# Mutating a minibinder against a PAS domain protein

The target is a PAS fold-4 domain-containing protein from Rhodospirillales, possibly one domain of a longer chain. Its binding site is a strand flanked by helices and loops, where a 90-residue minibinder rests its first strand and first helix.

Target sequence: MSPEATRFAQACLALRNEGLLRKAAFRAENLPVDLLPNVAILDWAPPENLRVRLAGTALCTSYGRDITGLDVLDLPSGLPPEHNRDALMQALRTPDLTAHLVSFQHGGMTVAYERLAHPLVDTEGTARWLAVWVKLRPGLTRTVFMGLVGED

Starting binder: MSEPRTREYSLTIGANGVPTARFYDPDGTERARLDGLAPDPDIDPEPVDAGLEDMEDFVEALLAARPDSPALARALRAVRRARRAVRRLL

A model of the two together, with the target as the first chain:
Amino acid sequence: MSPEATRFAQACLALRNEGLLRKAAFRAENLPVDLLPNVAILDWAPPENLRVRLAGTALCTSYGRDITGLDVLDLPSGLPPEHNRDALMQALRTPDLTAHLVSFQHGGMTVAYERLAHPLVDTEGTARWLAVWVKLRPGLTRTVFMGLVGED
Amino acid sequence: MSEPRTREYSLTIGANGVPTARFYDPDGTERARLDGLAPDPDIDPEPVDAGLEDMEDFVEALLAARPDSPALARALRAVRRARRAVRRLL
Repeated sequence: MSPEATRFAQACLALRNEGLLRKAAFRAENLPVDLLPNVAILDWAPPENLRVRLAGTALCTSYGRDITGLDVLDLPSGLPPEHNRDALMQALRTPDLTAHLVSFQHGGMTVAYERLAHPLVDTEGTARWLAVWVKLRPGLTRTVFMGLVGED
Repeated sequence: MSEPRTREYSLTIGANGVPTARFYDPDGTERARLDGLAPDPDIDPEPVDAGLEDMEDFVEALLAARPDSPALARALRAVRRARRAVRRLL
């Protein structure tokens, strides 16, 4: 995992109170500013889905469009959309940090990205949002990633 | 089909502390799962070991910042156990 992923994980753990990360504590001013372009917040869409509430500029650039308001099933990826949805739902149901390394081959090239996730709770302690940090590993470009999901 | 393609693997850090790795065929069907036990013999062990090494380094960095965390200590032991199992296939 990259140094940036480690710093995001450390920031999430530092903002927790008694093992919970409250939505109100997860604010731009409480995070290292250089991590913000790769941050998103997802709304839980009961019972088994998620929708992009907010997404950093680097994430939108990586997807080639503004992804705010999209269902996670509509996000381009190198895996079937249900796998991303299921991984993110599992992260929402995990009352702790979840770390993913996704690596696969496409057209003789290795594509890899890092994803960190932590549930955000309301004042009742119920997880209703998912904080995520996503970045392509160094040496990959947005063009390679979009080629995989665009099937050009 | 000379070797399985590594599609996605994950590590959950926290109360249960058990790393998981899931491997999918190109059509999205889950082919194999590693849940802290012996790996599926059809997986390619080299990229799985590299991913688990990355996760080991990550958990070590978190544990250095929170050295009294039982959850991080359990996660580190689980990742190390999974690595030993995968490395027997190298």

Every structure and outcome here is a computational prediction, untested in the lab.

## Y9V

What does Y9V do in the binder's first strand? The predicted effect is strongly positive, making this the current lead. Tyrosine packed against target L101, whereas valine forms a backbone hydrogen bond with it. The pose shifts: binder T6 reaches target G78 and F104, and binder E8 trades V102 and R115 for a hydrogen bond to H100. Compact, strand-friendly valine may let the backbones pair more closely.

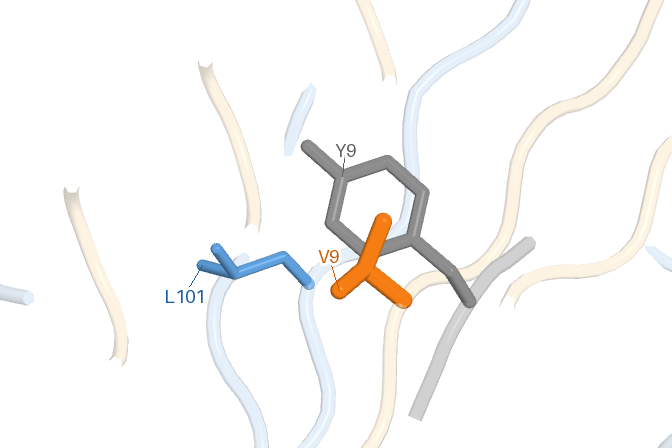
Y9V beside target L101, with the old side chain gray, the new one orange and target residues blue. In every panel, a dashed line is a polar contact in that particular model; the text follows the consensus of the predictions, so the two can differ.

## T12P/R66D

How does T12P/R66D fare? It ranks far lower. Proline only grazes target T94, which threonine packed against, and aspartate in the binder's loop loses arginine's contact with target L13. Proline may also distort the strand, though either mutation could be responsible.

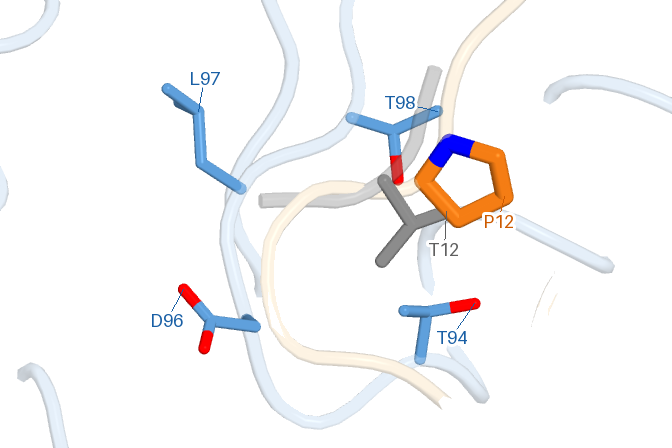
T12P with target T94, D96, L97 and T98.

## L11A/R66A

And two alanines, L11A/R66A? The modelled interaction gets weaker. Binder position 11 keeps its backbone bond to target A99, but position 66 again loses L13. That loss, or a gap left by leucine, could explain the result.

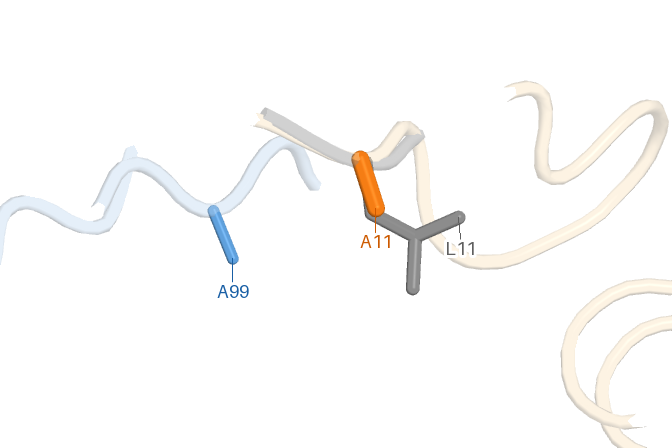
L11A beside target A99.

## E8G

What happens with E8G in the first strand? It is strongly disfavored by the calculation. Glutamate packed on target L79 and H100 and hydrogen-bonded to the latter, while glycine makes only glancing contacts. Binder T6 and R7 also lose their hydrogen bonds, suggesting that glutamate steadies the neighboring strand.

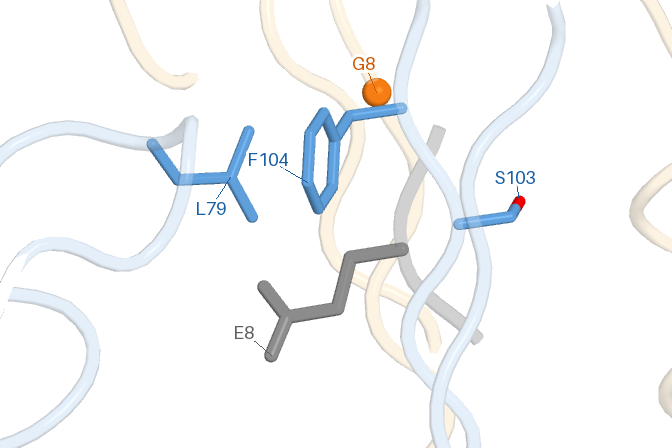
E8G with target L79, S103 and F104, the old binder laid onto the new pose.

## A15E/G51A

Where does A15E/G51A land? It ranks higher and becomes the current lead. Binder loop position 15 has no steady target contact either way, position 51 still just brushes target L101, and binder D54 stops packing there. The contacts don't explain the gain, though alanine may stabilize the first helix.

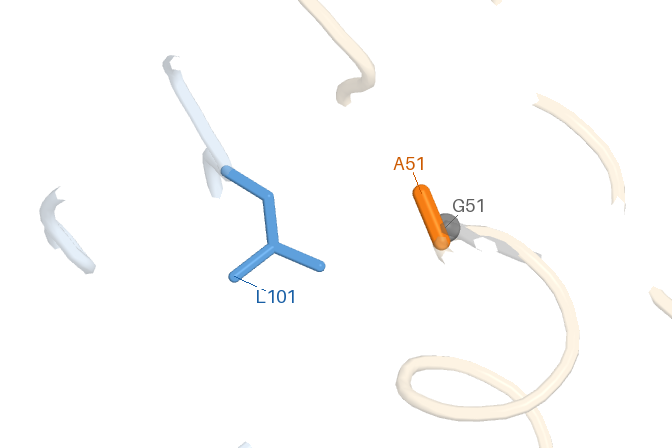
G51A near target L101.

## L62I/R66I

What about two isoleucines, L62I/R66I? The modelled interaction gets much weaker. Binder helix position 62 still packs on target A9. Position 66 moves to target Q10, giving up arginine's packing on L13 and hydrogen bond to its backbone. Isoleucine's side chain cannot make that bond, and its branching may also suit the helix poorly at 62.

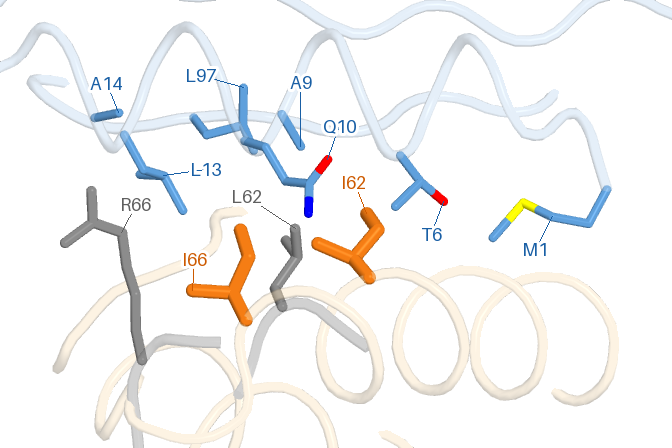
L62I/R66I with target residues including A9, Q10 and L13.

## R22N/A61Y

How does the calculation treat R22N/A61Y? It ranks far lower, and no reliable binding pose emerges. In the current lead, second-strand R22 only brushes target H83, and helical A61 only brushes target T6 and Q10. Tyrosine might crowd that helix, but its effect can't be separated from asparagine's.

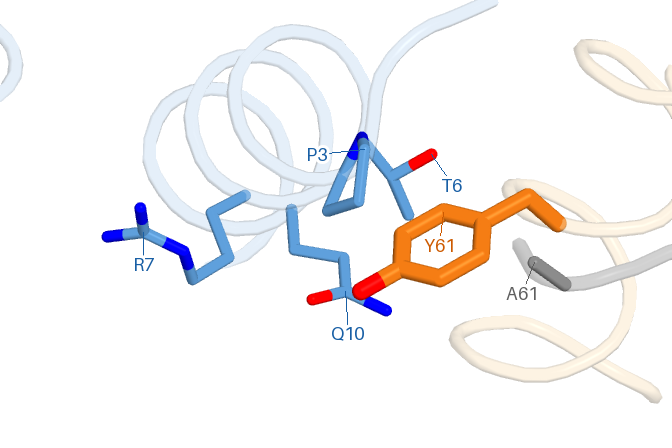
A61Y near target T6, R7 and Q10, the variant laid onto the earlier design's pose.

## R22M/D54Y

What comes of R22M/D54Y? The predicted effect is strongly negative. Methionine has no steady target contact. Tyrosine, in the first helix, replaces aspartate's salt bridge to target R137 with packing on M1, L101 and E114 and a hydrogen bond to E114. The pose shifts and binder I13 loses its backbone bond to L97, so the new contacts may come at the expense of strand pairing.

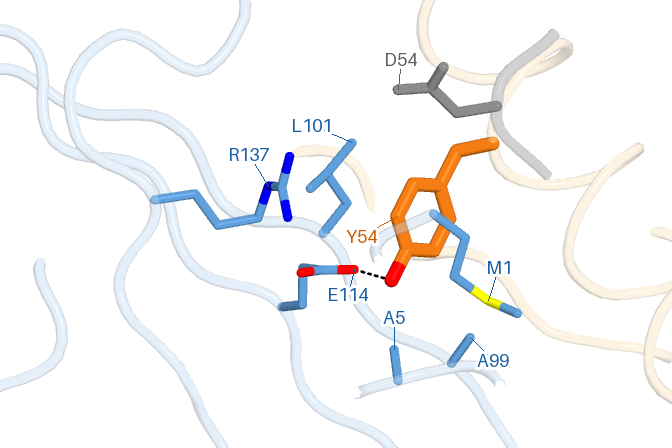
D54Y with target M1, L101, E114 and R137.

## R22K/A61V

What does R22K/A61V do? The calculation strongly disfavors it, and the binder's placement becomes uncertain. Lysine keeps the charge and valine adds little bulk, so the faint original contacts offer little explanation. All three designs replacing binder R22 rank far lower, but each carries a second mutation.

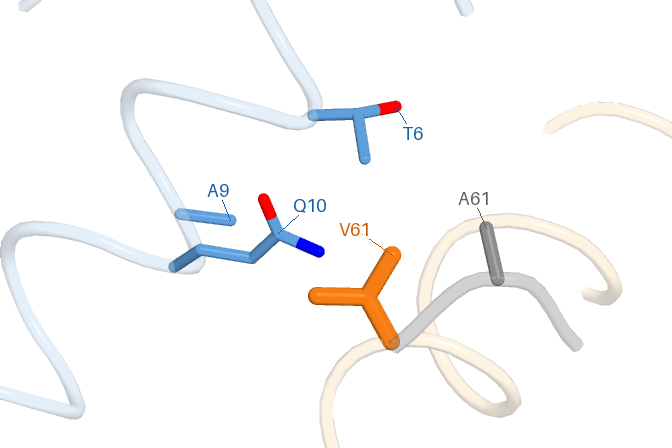
A61V near target T6, A9 and Q10.

## R5K/E8Q

How do the first-strand mutations R5K/E8Q fare? The modelled interaction gets much weaker. Binder position 5 loses its backbone bond to target Q105. Glutamine packs on L79 and V102 but lacks the hydrogen bonds that E8 makes to target H83 and H100 in the current lead. Those histidines may prefer a carboxylate to an amide, though lysine could share the blame.

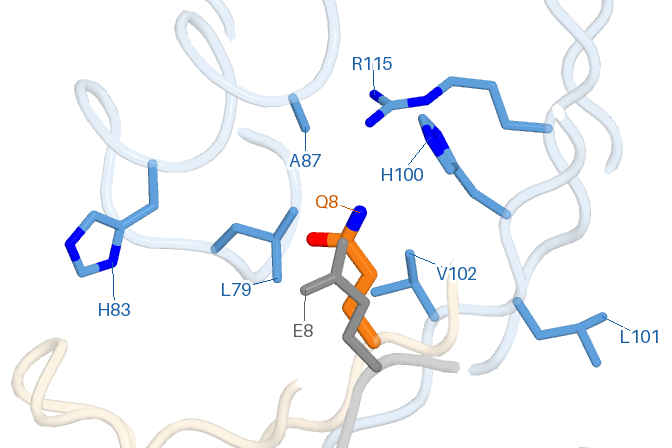
E8Q with target L79, H83, H100 and V102.

## E8R/F58E

What follows from E8R/F58E? It ranks far lower, without a dependable pose. Arginine reverses the charge facing the target's histidines. Glutamate replaces a ring in the binder's helix that packed on target M1, T6, A9, L97 and L116, a largely nonpolar patch. Either could plausibly disrupt the interface.

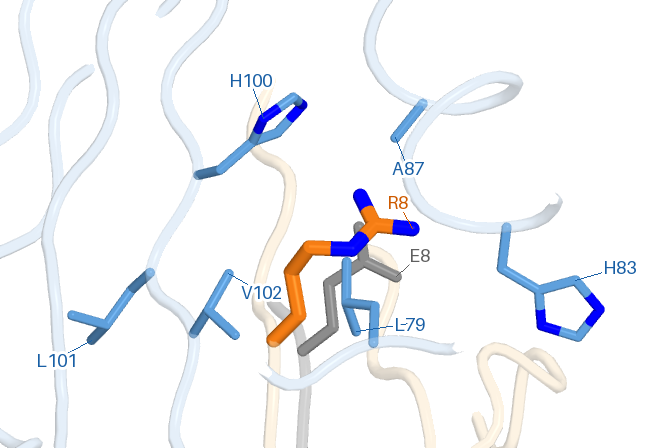
E8R with target L79, H83 and H100.

## V9L/L11A

And V9L/L11A, in the middle of the strand? The predicted effect is strongly negative. The backbone bonds to target L101 and A99 survive, but binder E8, I13 and M55 lose packing on L79, D96 and H100, respectively. These two side chains may help position their neighbors, though neither is tested alone here.

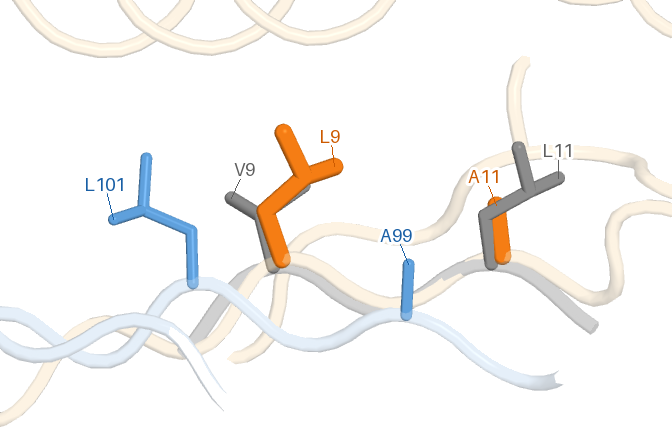
V9L/L11A with target A99 and L101.

## A73R

What does A73R do in the binder's second helix? The ranking is essentially unchanged, and the current lead stays. Neither side chain makes steady contact with the target, which fits a neutral result.

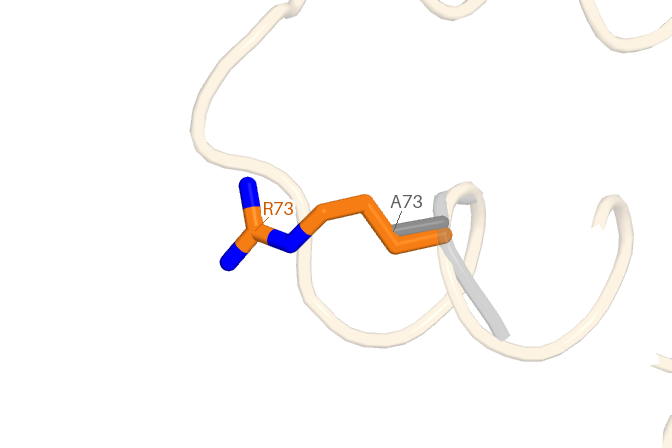
A73R, with no target residue close enough to draw.

## E3R/F23Q

How does E3R/F23Q compare? It is favored by the calculation and becomes the current lead. Neither binder position, 3 in a loop or 23 in the second strand, steadily touches the target before or after. An effect on the binder's fold or charge is possible, but the contacts give no explanation.

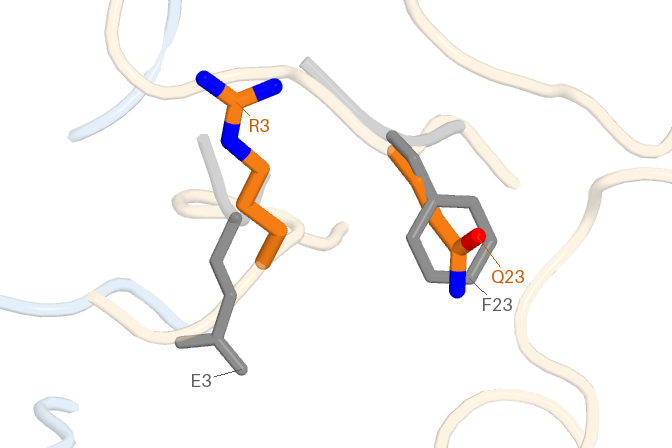
E3R/F23Q, with no target residue close enough to draw.

## T12Y

What happens with T12Y in the first strand? The predicted effect is about neutral, so it is not kept. Threonine packed on target T94, while tyrosine also reaches Q90, A91 and T98 and hydrogen-bonds to H100. There is room for a ring, but more contacts need not raise the ranking.

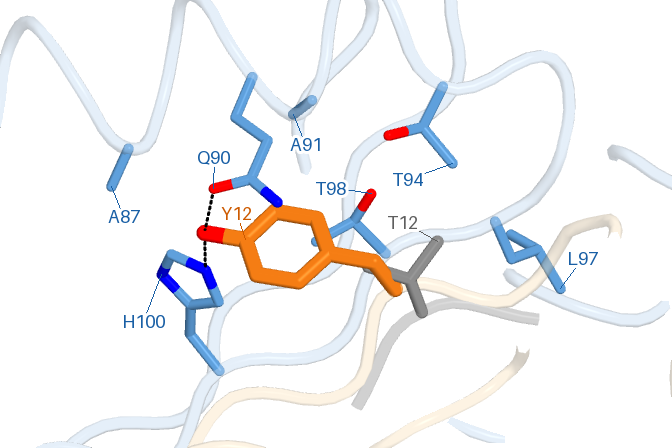
T12Y with target Q90, A91, T94, T98 and H100.

## R5E/R7F

Where does R5E/R7F land? It ranks about level, and the current lead stands. Glutamate loses arginine's backbone bond to target Q105, and binder T6 loses its bond to G78. Phenylalanine keeps the backbone bond to S103 and adds packing there, which may offset those losses.

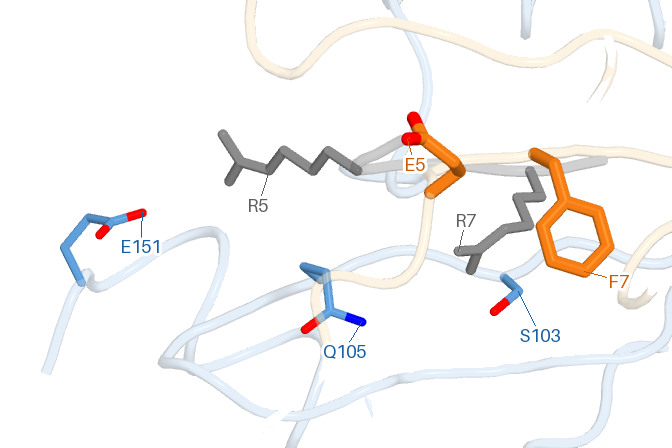
R5E/R7F with target S103, Q105 and E151.

## E8P

What does E8P do? The modelled interaction gets weaker. Proline still packs on target L79, and binder T6 gains packing on G78 and L79, but the contacts with both histidines vanish. Like glycine before it, proline lacks the polar side chain they seem to favor.

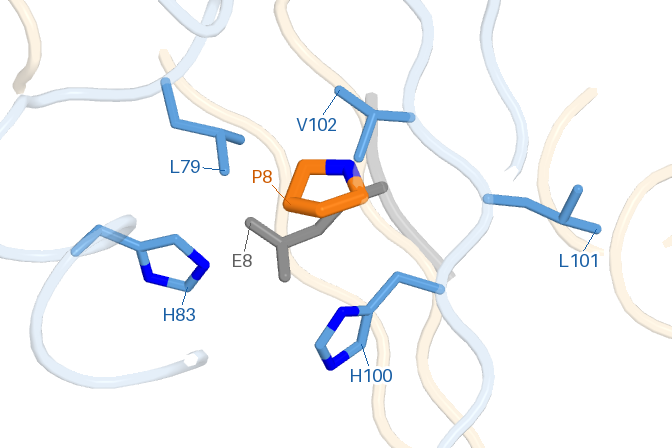
E8P with target L79, H83 and H100.

## What this target wants

The best design carries Y9V, A15E/G51A and E3R/F23Q. It ranks far higher than the start, with a confidently predicted interface.

Final binder: MSRPRTREVSLTIGENGVPTARQYDPDGTERARLDGLAPDPDIDPEPVDAALEDMEDFVEALLAARPDSPALARALRAVRRARRAVRRLL

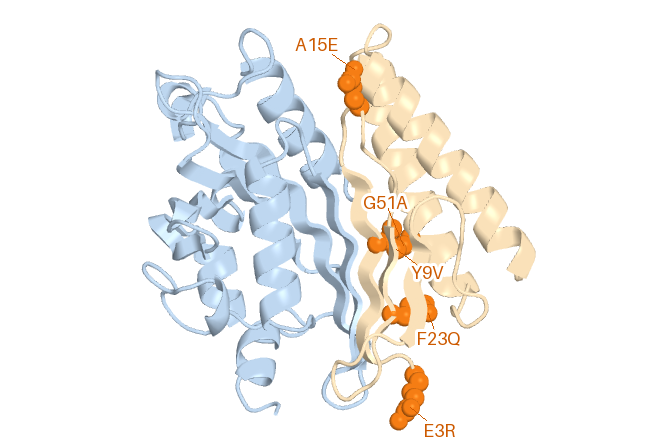
The final complex, target pale blue and binder pale orange, with side chains that differ from the start as orange spheres.

The predictions favor a paired strand, with binder positions 5, 7, 9, 11 and 13 forming backbone bonds to target Q105, S103, L101, A99 and L97. Along it, they favor valine over tyrosine at 9 and glutamate at 8, facing target H83 and H100. Binder Y24 also packs on and hydrogen-bonds to H83.

On the helical side, the favored design has hydrophobic M55, F58 and L62 against the target's nonpolar surface, acidic D54 at target R137, and R66 reaching the backbone of L13. Evidence for keeping D54, F58, L62 and R66 comes only from paired mutations, as it does for binder L11, R22 and A61.

The calculation argues against glycine or proline at binder position 8 and, less certainly, against proline at 12, charge at 58 and anything larger than alanine at 61. It tolerates tyrosine at 12 and arginine at 73, without rewarding either.